# Substitutions in a minibinder against a DinB-like domain-containing protein

The target is a DinB-like domain-containing protein from the Bacteroidota/Chlorobiota group.

Target sequence: MLKRSELEFIPEYFGNYINELEDLELSEALINYGPDLFRKEYTALEKAGDIIYAENKWTIKQIIQHIIDSERVFLYRALCFARGDKTELPSFDENSYAEMSESNRRDLDELITEFESVRTSGILLYNSFSLEMLNRTGICYNKKISPAAIGFVIAGHTLHHYKVIKDRYIPLI

Starting minibinder sequence: MLSPASRRERRRAARRREAREFLERQKNTPAYRAFLASQGGTISAGAVVAFFDKYGFEVFEGEVDFVLELVKQ

Co-folded model of the target and the binder:
């Protein structure tokens, strides 16, 4: 199986998320750095409620919604590039999505359940990819990336936001 | 009411303004001076994004080139 260290290249921006990971196989990274991190902390996340740690920061619910939205976008990119689709794909407006989602009106359990469903779909998609598909490349907002790199970005992006919650939000309860 | 395209443009402009204001707040700090010194004559996009994140401004994927150019100014 493909390990993080076996990536043919690390993209400039997304490399920060990839570099947060241990040198795991992709399948392990997707399992280890997923919704279970939030399930294990459920009581603390519920207690934190709508806390923000500074002006203009997201709530925990907005962060989880952002993870879910980003993963859907990342999985679409991975699908397209694995299929050899050469269409250049756009960026998306993360802050606008977080604002327009109204995620603060949702239950925390509902959000984590949605995240579990999206990650399960992503794991099944990645299990279907051959090594050749994993190493194909595409262009997203002028940045080159592969389905393999996107898979590690998915895991690392989740880990990054989990660390933000653990380091910045949980101490405030 | 504004079109979807006009709303996206206004949000982008607001984000760019916030990034500029963030940088203005940082430019006179010892942390920012140390960051610039660590870059020498070549400023990497990854390092800029990491600095912004560390001091409370998450840089989104479509903003990376913009914030890199702000720091290079």
């Amino acid at each position: 199986m493909l390990k993080r260290s076996e990536l043919e290249f690390i993209p400039e921006y997304f490399g920060n998320y990839i570099n947060e990971l241990e040198d795991l196989e992709l399948s392990e990274a997707l399992i280890n750095y997923g919704p279970d991190l939030f399930r294990k902390e459920y009581t603390a996340l519920e207690k934190a409620g709508d806390i923000i740690y500074a002006e203009n920061k997201w709530t925990i619910k907005q962060i989880i919604q952002h993870i879910i939205d980003s993963e859907r976008v990342f999985l679409y990119r991975a699908l397209c590039f694995a299929r050899g689709d050469k269409t250049e794909l756009p960026s998306f407006d993360e802050n606008s999505y977080a604002e327009m989602s109204e995620s603060n009106r949702r239950d925390l359990d509902e959000l984590i359940t949605e995240f579990e469903s999206v990650r399960t779909s992503g794991i099944l998609l990645y299990n279907s990819f051959s090594l050749e598909m994993l190493n194909r490349t595409g262009i997203c907002y002028n940045k080159k990336i592969s389905p393999a790199a996107i898979g590690f970005v998915i895991a690392g992006h989740t880990l990054h936001h989990y660390k933000v919650i653990k380091d910045r939000y949980i101490p405030l309860i | 009411m504004l079109s979807p395209a006009s709303r996206r443009e206004r949000r982008r402009a607001a984000r760019r303004r916030e990034a500029r204001e963030f940088l203005e707040r940082q430019k006179n700090t010892p942390a920012y001076r140390a960051f610039l010194a660590s870059q020498g004559g070549t400023i990497s996009a990854g390092a800029v994004v990491a600095f912004f994140d560390k001091y409370g401004f998450e840089v989104f994927e479509g903003e990376v080139d913009f914030v890199l150019e702000l720091v290079k100014q």

All structures and effects on binding described here are computed rather than measured.

## Helix 3 and the start of helix 4

The substitution V49A shortens a valine in binder helix 3 that rests against target Y13. The variant is predicted to bind far better than the starting design and becomes the baseline, the design on which the next variant is built and against which it is judged. A49 still meets Y13, while binder A45 gains a backbone hydrogen bond to target E12 and binder E61 reaches target F14. The smaller side chain probably lets the helix settle closer.

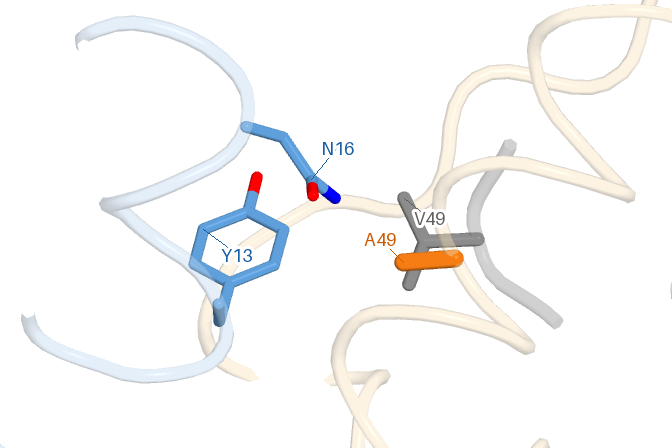
V49A beside target Y13 and N16, with the old side chain in gray, the new one in orange and target residues in blue. Throughout, dashed lines are the polar contacts of just the one model drawn; the text goes by what most predictions agree on, which may be fewer bonds.

A50Q lengthens the next residue of helix 3, an alanine that only grazes target N16. Of the two designs, the better predicted binder is the baseline, so A50 stays. Glutamine makes no more of N16 than alanine does, and binder R11 loses its packing against target N95. The local contacts do not explain the decline.

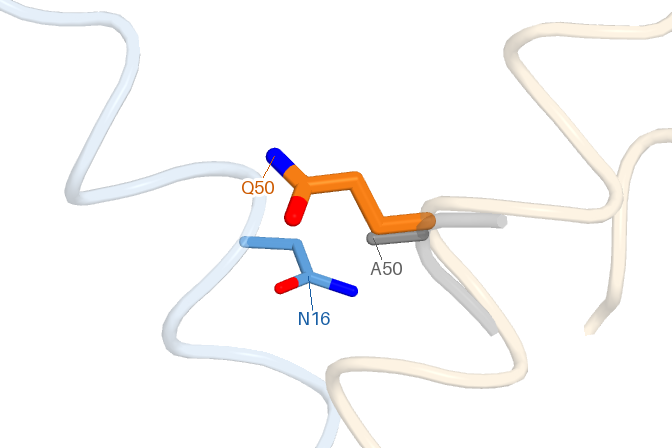
A50Q beside target N16.

G62S adds a small polar side chain to helix 4, where the glycine has only marginal contact with target S91. Computed affinity improves greatly, and G62S joins the baseline. S62 hydrogen-bonds to target E94, and its backbone bonds to target E94 and Y141. Binder F60 also gains packing against target H66. Serine may both supply a partner for the carboxylate and steady a backbone that glycine leaves flexible.

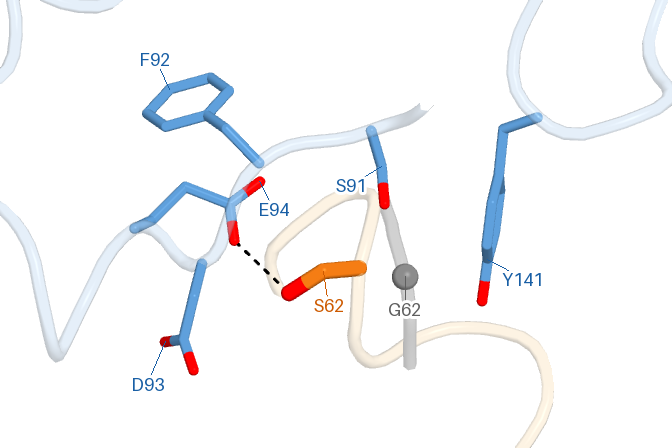
G62S among target S91, F92, D93, E94 and Y141.

## Helix 1 and the surfaces facing target Y13 and N95

A14R places a long cationic side chain on helix 1, where the alanine has no persistent target contact. The calculations indicate that it is roughly neutral toward complex formation, and it is not kept. R14 does hydrogen-bond to target N56, but that bond may repay little more than the cost of desolvating and ordering a flexible arginine.

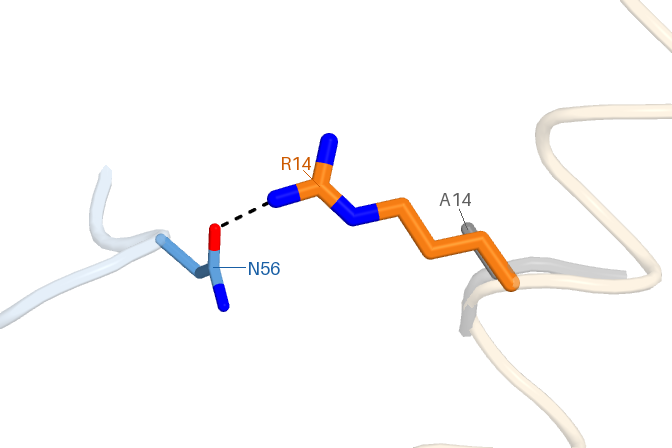
A14R beside target N56.

V64Y puts an aromatic ring in place of a helix 4 valine that lies against target Y13. Predicted binding moves sharply downward, and the baseline stands. Y64 still contacts Y13, but binder A49 no longer does, and binder G46 loses its backbone hydrogen bond to target N16. The larger residue seems to disturb the seating of helix 3.

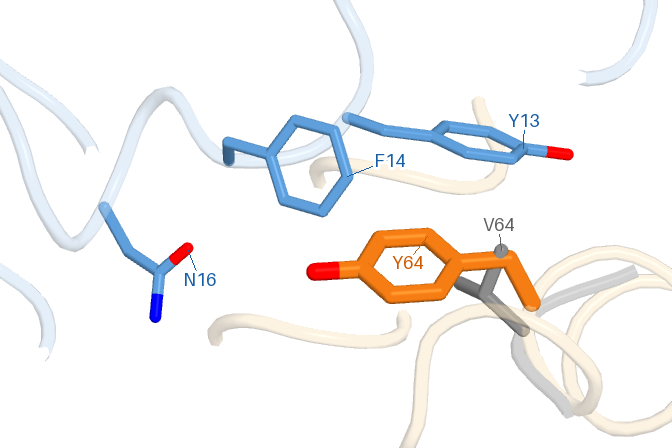
V64Y with target Y13, F14 and N16.

The next variant combines S44L, A49V, K54L and E63K. In the baseline, loop residue S44 brushes target E12, A49 sits against target Y13, K54 in helix 3 has no regular partner, and E63 in helix 4 hydrogen-bonds to target N95. The combination is predicted to be a major setback and is discarded. The variant cannot be placed reliably on the target, so its contacts are unknown. Undoing V49A is a plausible contributor, but the other substitutions may share the blame.

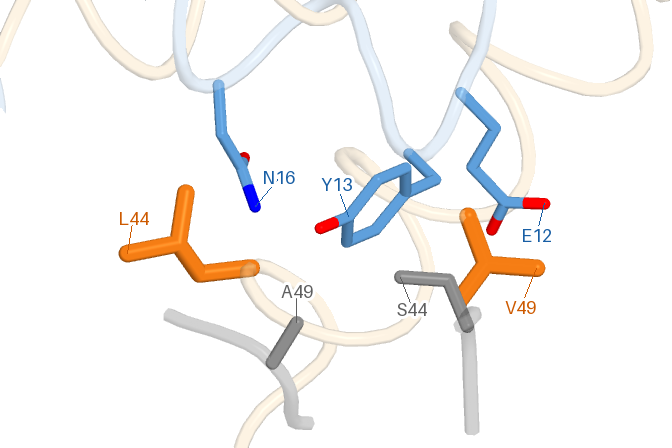
A49V and S44L near target E12, Y13 and N16, with the variant superimposed on the earlier design's position.

V64F replaces the helix 4 valine against target Y13, this time with a ring lacking the hydroxyl. This variant is modelled to bind far worse, so valine remains. F64 contacts target Y13 and Y141, yet binder A45 loses its backbone bond to target E12, and binder R15 and E18 lose their packing against target N95 and N56, respectively. Both aromatic results suggest that extra bulk here is accommodated at the expense of contacts elsewhere.

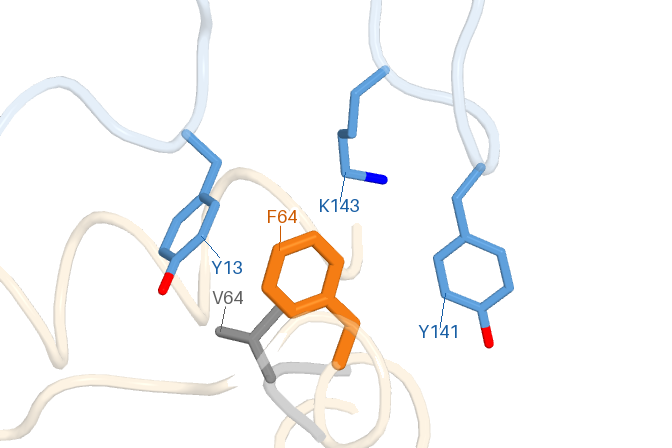
V64F with target Y13, Y141 and K143.

E63T exchanges the helix 4 glutamate that hydrogen-bonds to target N95 for a short, branched residue. Between baseline and variant, the prediction favors the baseline by a wide margin. T63 makes no lasting target contact, and binder R11 and F60 also stop packing against N95. Glutamate may organize this patch, and threonine's lower helix propensity could add to the cost.

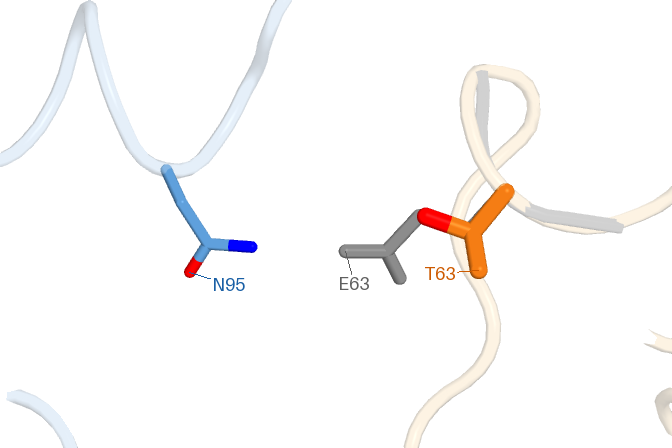
E63T beside target N95.

R11K, R15L, F60I and E61R are introduced together. Both helix 1 arginines lie against target N95, and loop residue F60 nestles among target W58, H66, E94 and N95. E61, in helix 4, forms a salt bridge with target R77 and contacts target Y13, F14, S91 and Y141. In silico, affinity declines steeply, and the baseline is retained. No dependable bound arrangement emerges. Placing an arginine near R77 and removing the F60 ring are both plausible causes, but this variant cannot separate its substitutions.

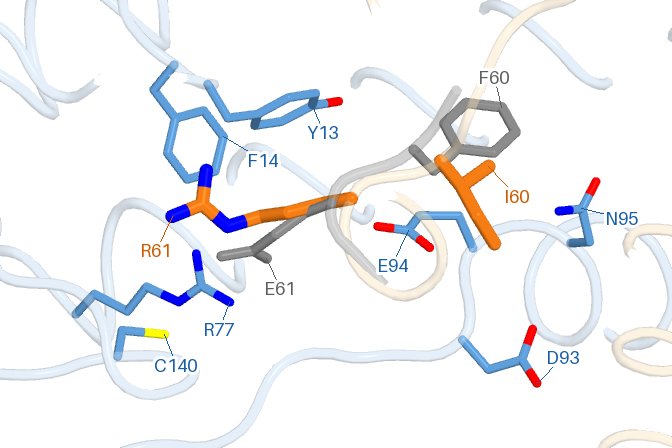
E61R and F60I near target Y13, F14, R77, E94 and N95, with the variant superimposed on the earlier design's position.

## Helix 1 and the loop between helices 3 and 4

Another variant carries R8F, Q26L, S44T and G56D. In helix 1, R8 rests on target S96 and Q26 has no consistent partner. In the loops, S44 skims target E12 and G56 makes a backbone hydrogen bond to target K57. The calculations indicate that the set favors complex formation, and all four substitutions enter the baseline.

F8 spreads across target D93, S96 and Y97, with a backbone bond to S96. D56 keeps the backbone bond to K57, forms salt bridges with target K57 and R168, and both packs against and hydrogen-bonds to target Y53. L26 and T44 add no contacts. Broader packing at position 8 and charge pairing at position 56 are the likeliest explanations, although neither is tested alone.

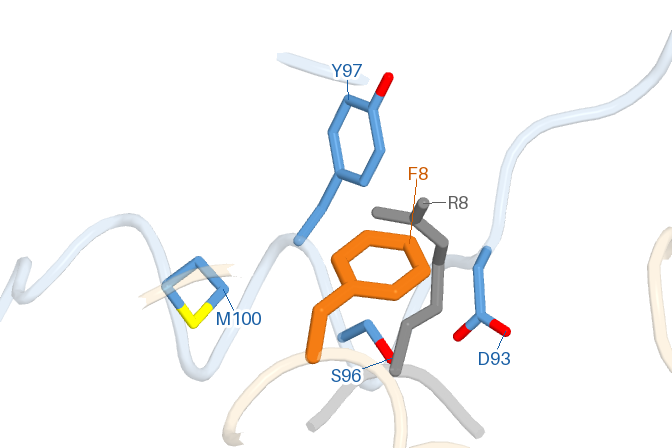
R8F with target D93, S96, Y97 and M100.

F8I, R10I, D53Q and F60Q are then combined. F8 covers target D93, S96 and Y97, and F60 contacts target W58, H66, E94 and N95. R10 in helix 1 has no stable contact, and D53 in helix 3 just reaches target H160. The predicted direction of binding is strongly downward, and none of the four is kept. I8 retains only S96 and Q60 only E94, while I10 and Q53 gain nothing. Lost aromatic packing probably matters, though the share of each site is unresolved.

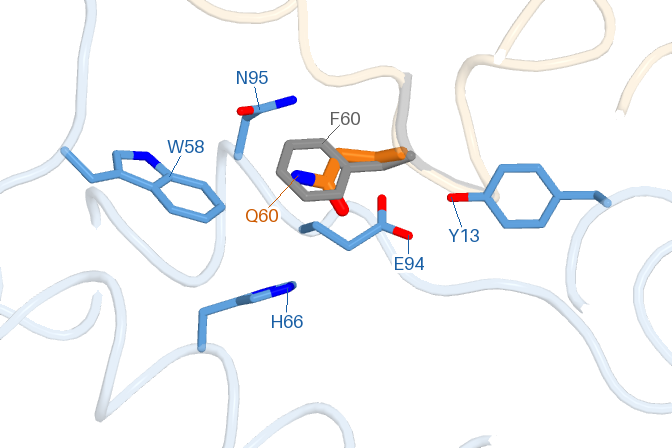
F60Q with target Y13, W58, H66, E94 and N95.

F60Y adds a hydroxyl to the loop phenylalanine lodged among target W58, H66, E94 and N95. It is predicted to be a wash, and F60 stays. Y60 preserves all of these contacts, which suggests that the ring does the work and the hydroxyl is simply tolerated.

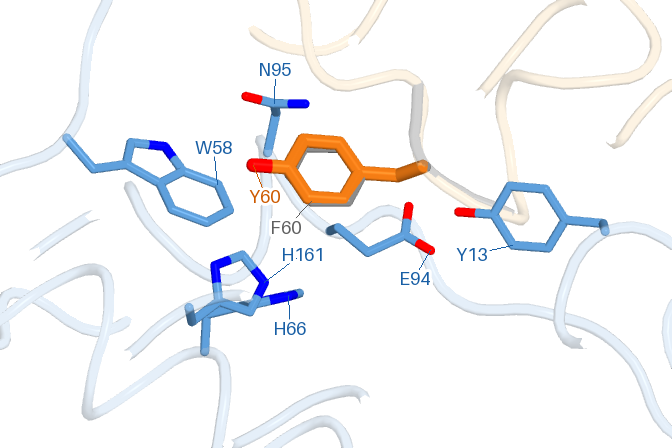
F60Y with target Y13, W58, H66, E94, N95 and H161.

## The loop and the contacts with target N16 and N56

A50Q is tried again on the current baseline, where the helix 3 alanine still only grazes target N16. The variant is predicted to bind about as well as the baseline and is not adopted. Q50 again makes only glancing contact with N16. The contacts do not show why the earlier penalty disappears, but glutamine helps in neither background.

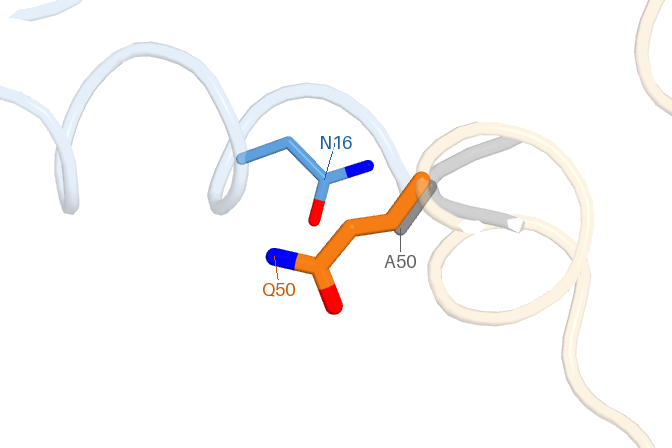
A50Q beside target N16.

E58D shortens a loop glutamate that hydrogen-bonds to target Y17 and H160. Neither design is clearly the better predicted binder, so E58 stays. D58 keeps the bond to H160 and loses the one to Y17, which suggests that the latter contributes little.

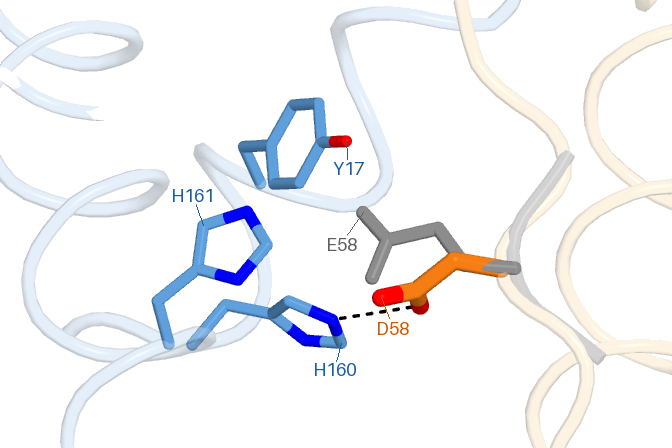
E58D with target Y17, H160 and H161.

F60N substitutes a small amide for the loop ring that contacts target W58, H66, E94 and N95. Computed affinity declines relative to the baseline, which is retained. N60 packs only against E94. Together with F60Y, this single substitution supports the inference that a large ring is needed to reach the aromatic side chains of W58 and H66.

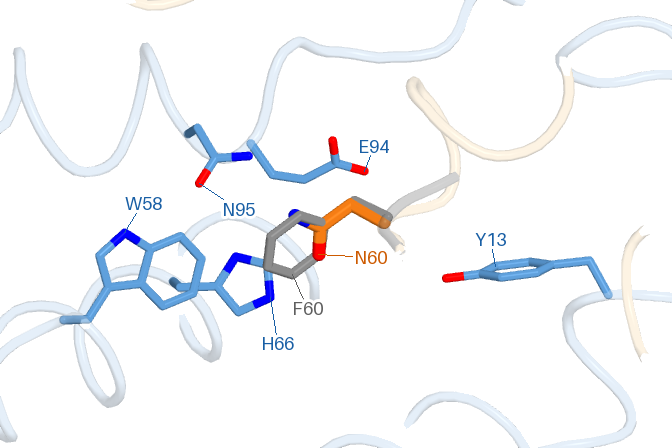
F60N with target Y13, W58, H66, E94 and N95.

E18L removes the charge from a helix 1 residue that leans on target N56. The calculations find it about neutral for complex formation, and it is not kept. L18 packs against N56 too, so this contact appears not to depend on the carboxylate.

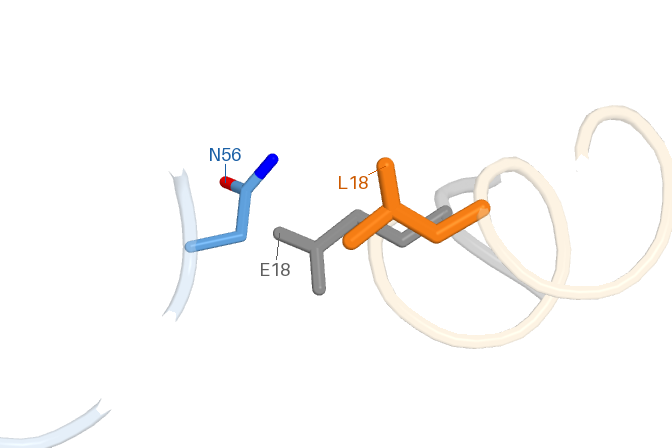
E18L beside target N56.

A50G takes the methyl group from the helix 3 alanine that skims target N16. Predicted binding moves in no clear direction, and the baseline is unchanged. G50 is likewise in only faint contact with N16, consistent with a position that gives the interface little.

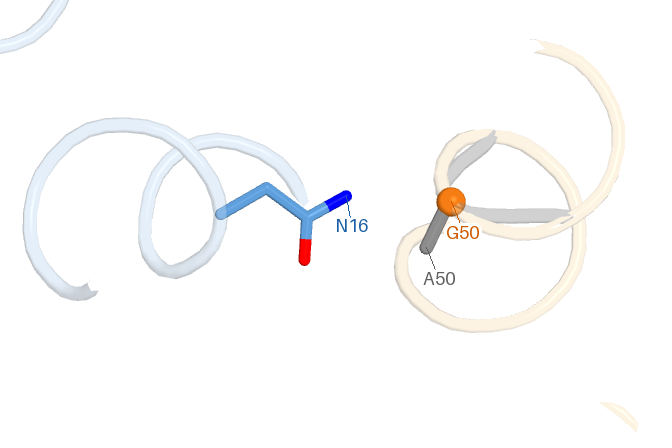
A50G beside target N16.

F57A trims a loop phenylalanine that has only slight contact with target K57. It is predicted to be a large setback, and F57 is retained. A57 is just as peripheral to K57, so the local contacts do not explain the result. In helix 1, however, R7 loses target M100, and F8 loses its packing against target Y97 and its backbone bond to target S96. The ring may support the binder's own fold and thereby position helix 1.

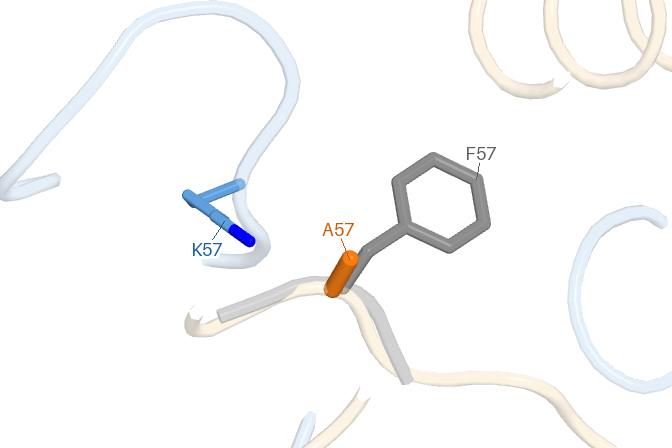
F57A beside target K57.

## The interface as a whole

The best design overall carries R8F, Q26L, S44T, V49A, G56D and G62S. It is predicted to bind far better than the starting design, and its interface is modelled with confidence.

Final minibinder sequence: MLSPASRFERRRAARRREAREFLERLKNTPAYRAFLASQGGTITAGAVAAFFDKYDFEVFESEVDFVLELVKQ

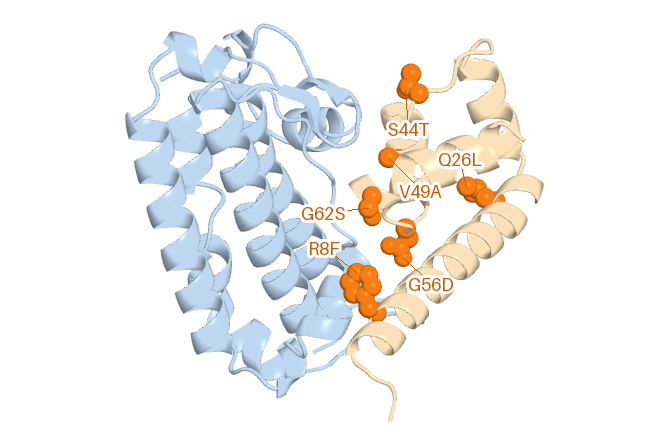
The whole final complex, with the target in pale blue, the binder in pale orange and the side chains that differ from the start as orange spheres.

The predictions favor a binder anchored by the start of helix 4 and the loop before it. Position 60 calls for an aromatic ring, phenylalanine or tyrosine, against target W58 and H66. Serine at 62 and glutamate at 63 supply hydrogen bonds to target E94 and N95, respectively. Against target Y13, compact nonpolar residues fare best, with alanine at 49 and valine at 64. Binder D56 pairs with target K57 and R168, E61 with target R77, and D65 with target K143, while F8 covers the patch around target Y97, although none of these four is tested alone.

The predictions disfavor aromatic bulk at 64, threonine at 63, a small amide at 60, and loss of the ring at 57, even though that ring hardly meets the target. The substitutions tried at 14, 18, 50 and 58 bring no predicted gain.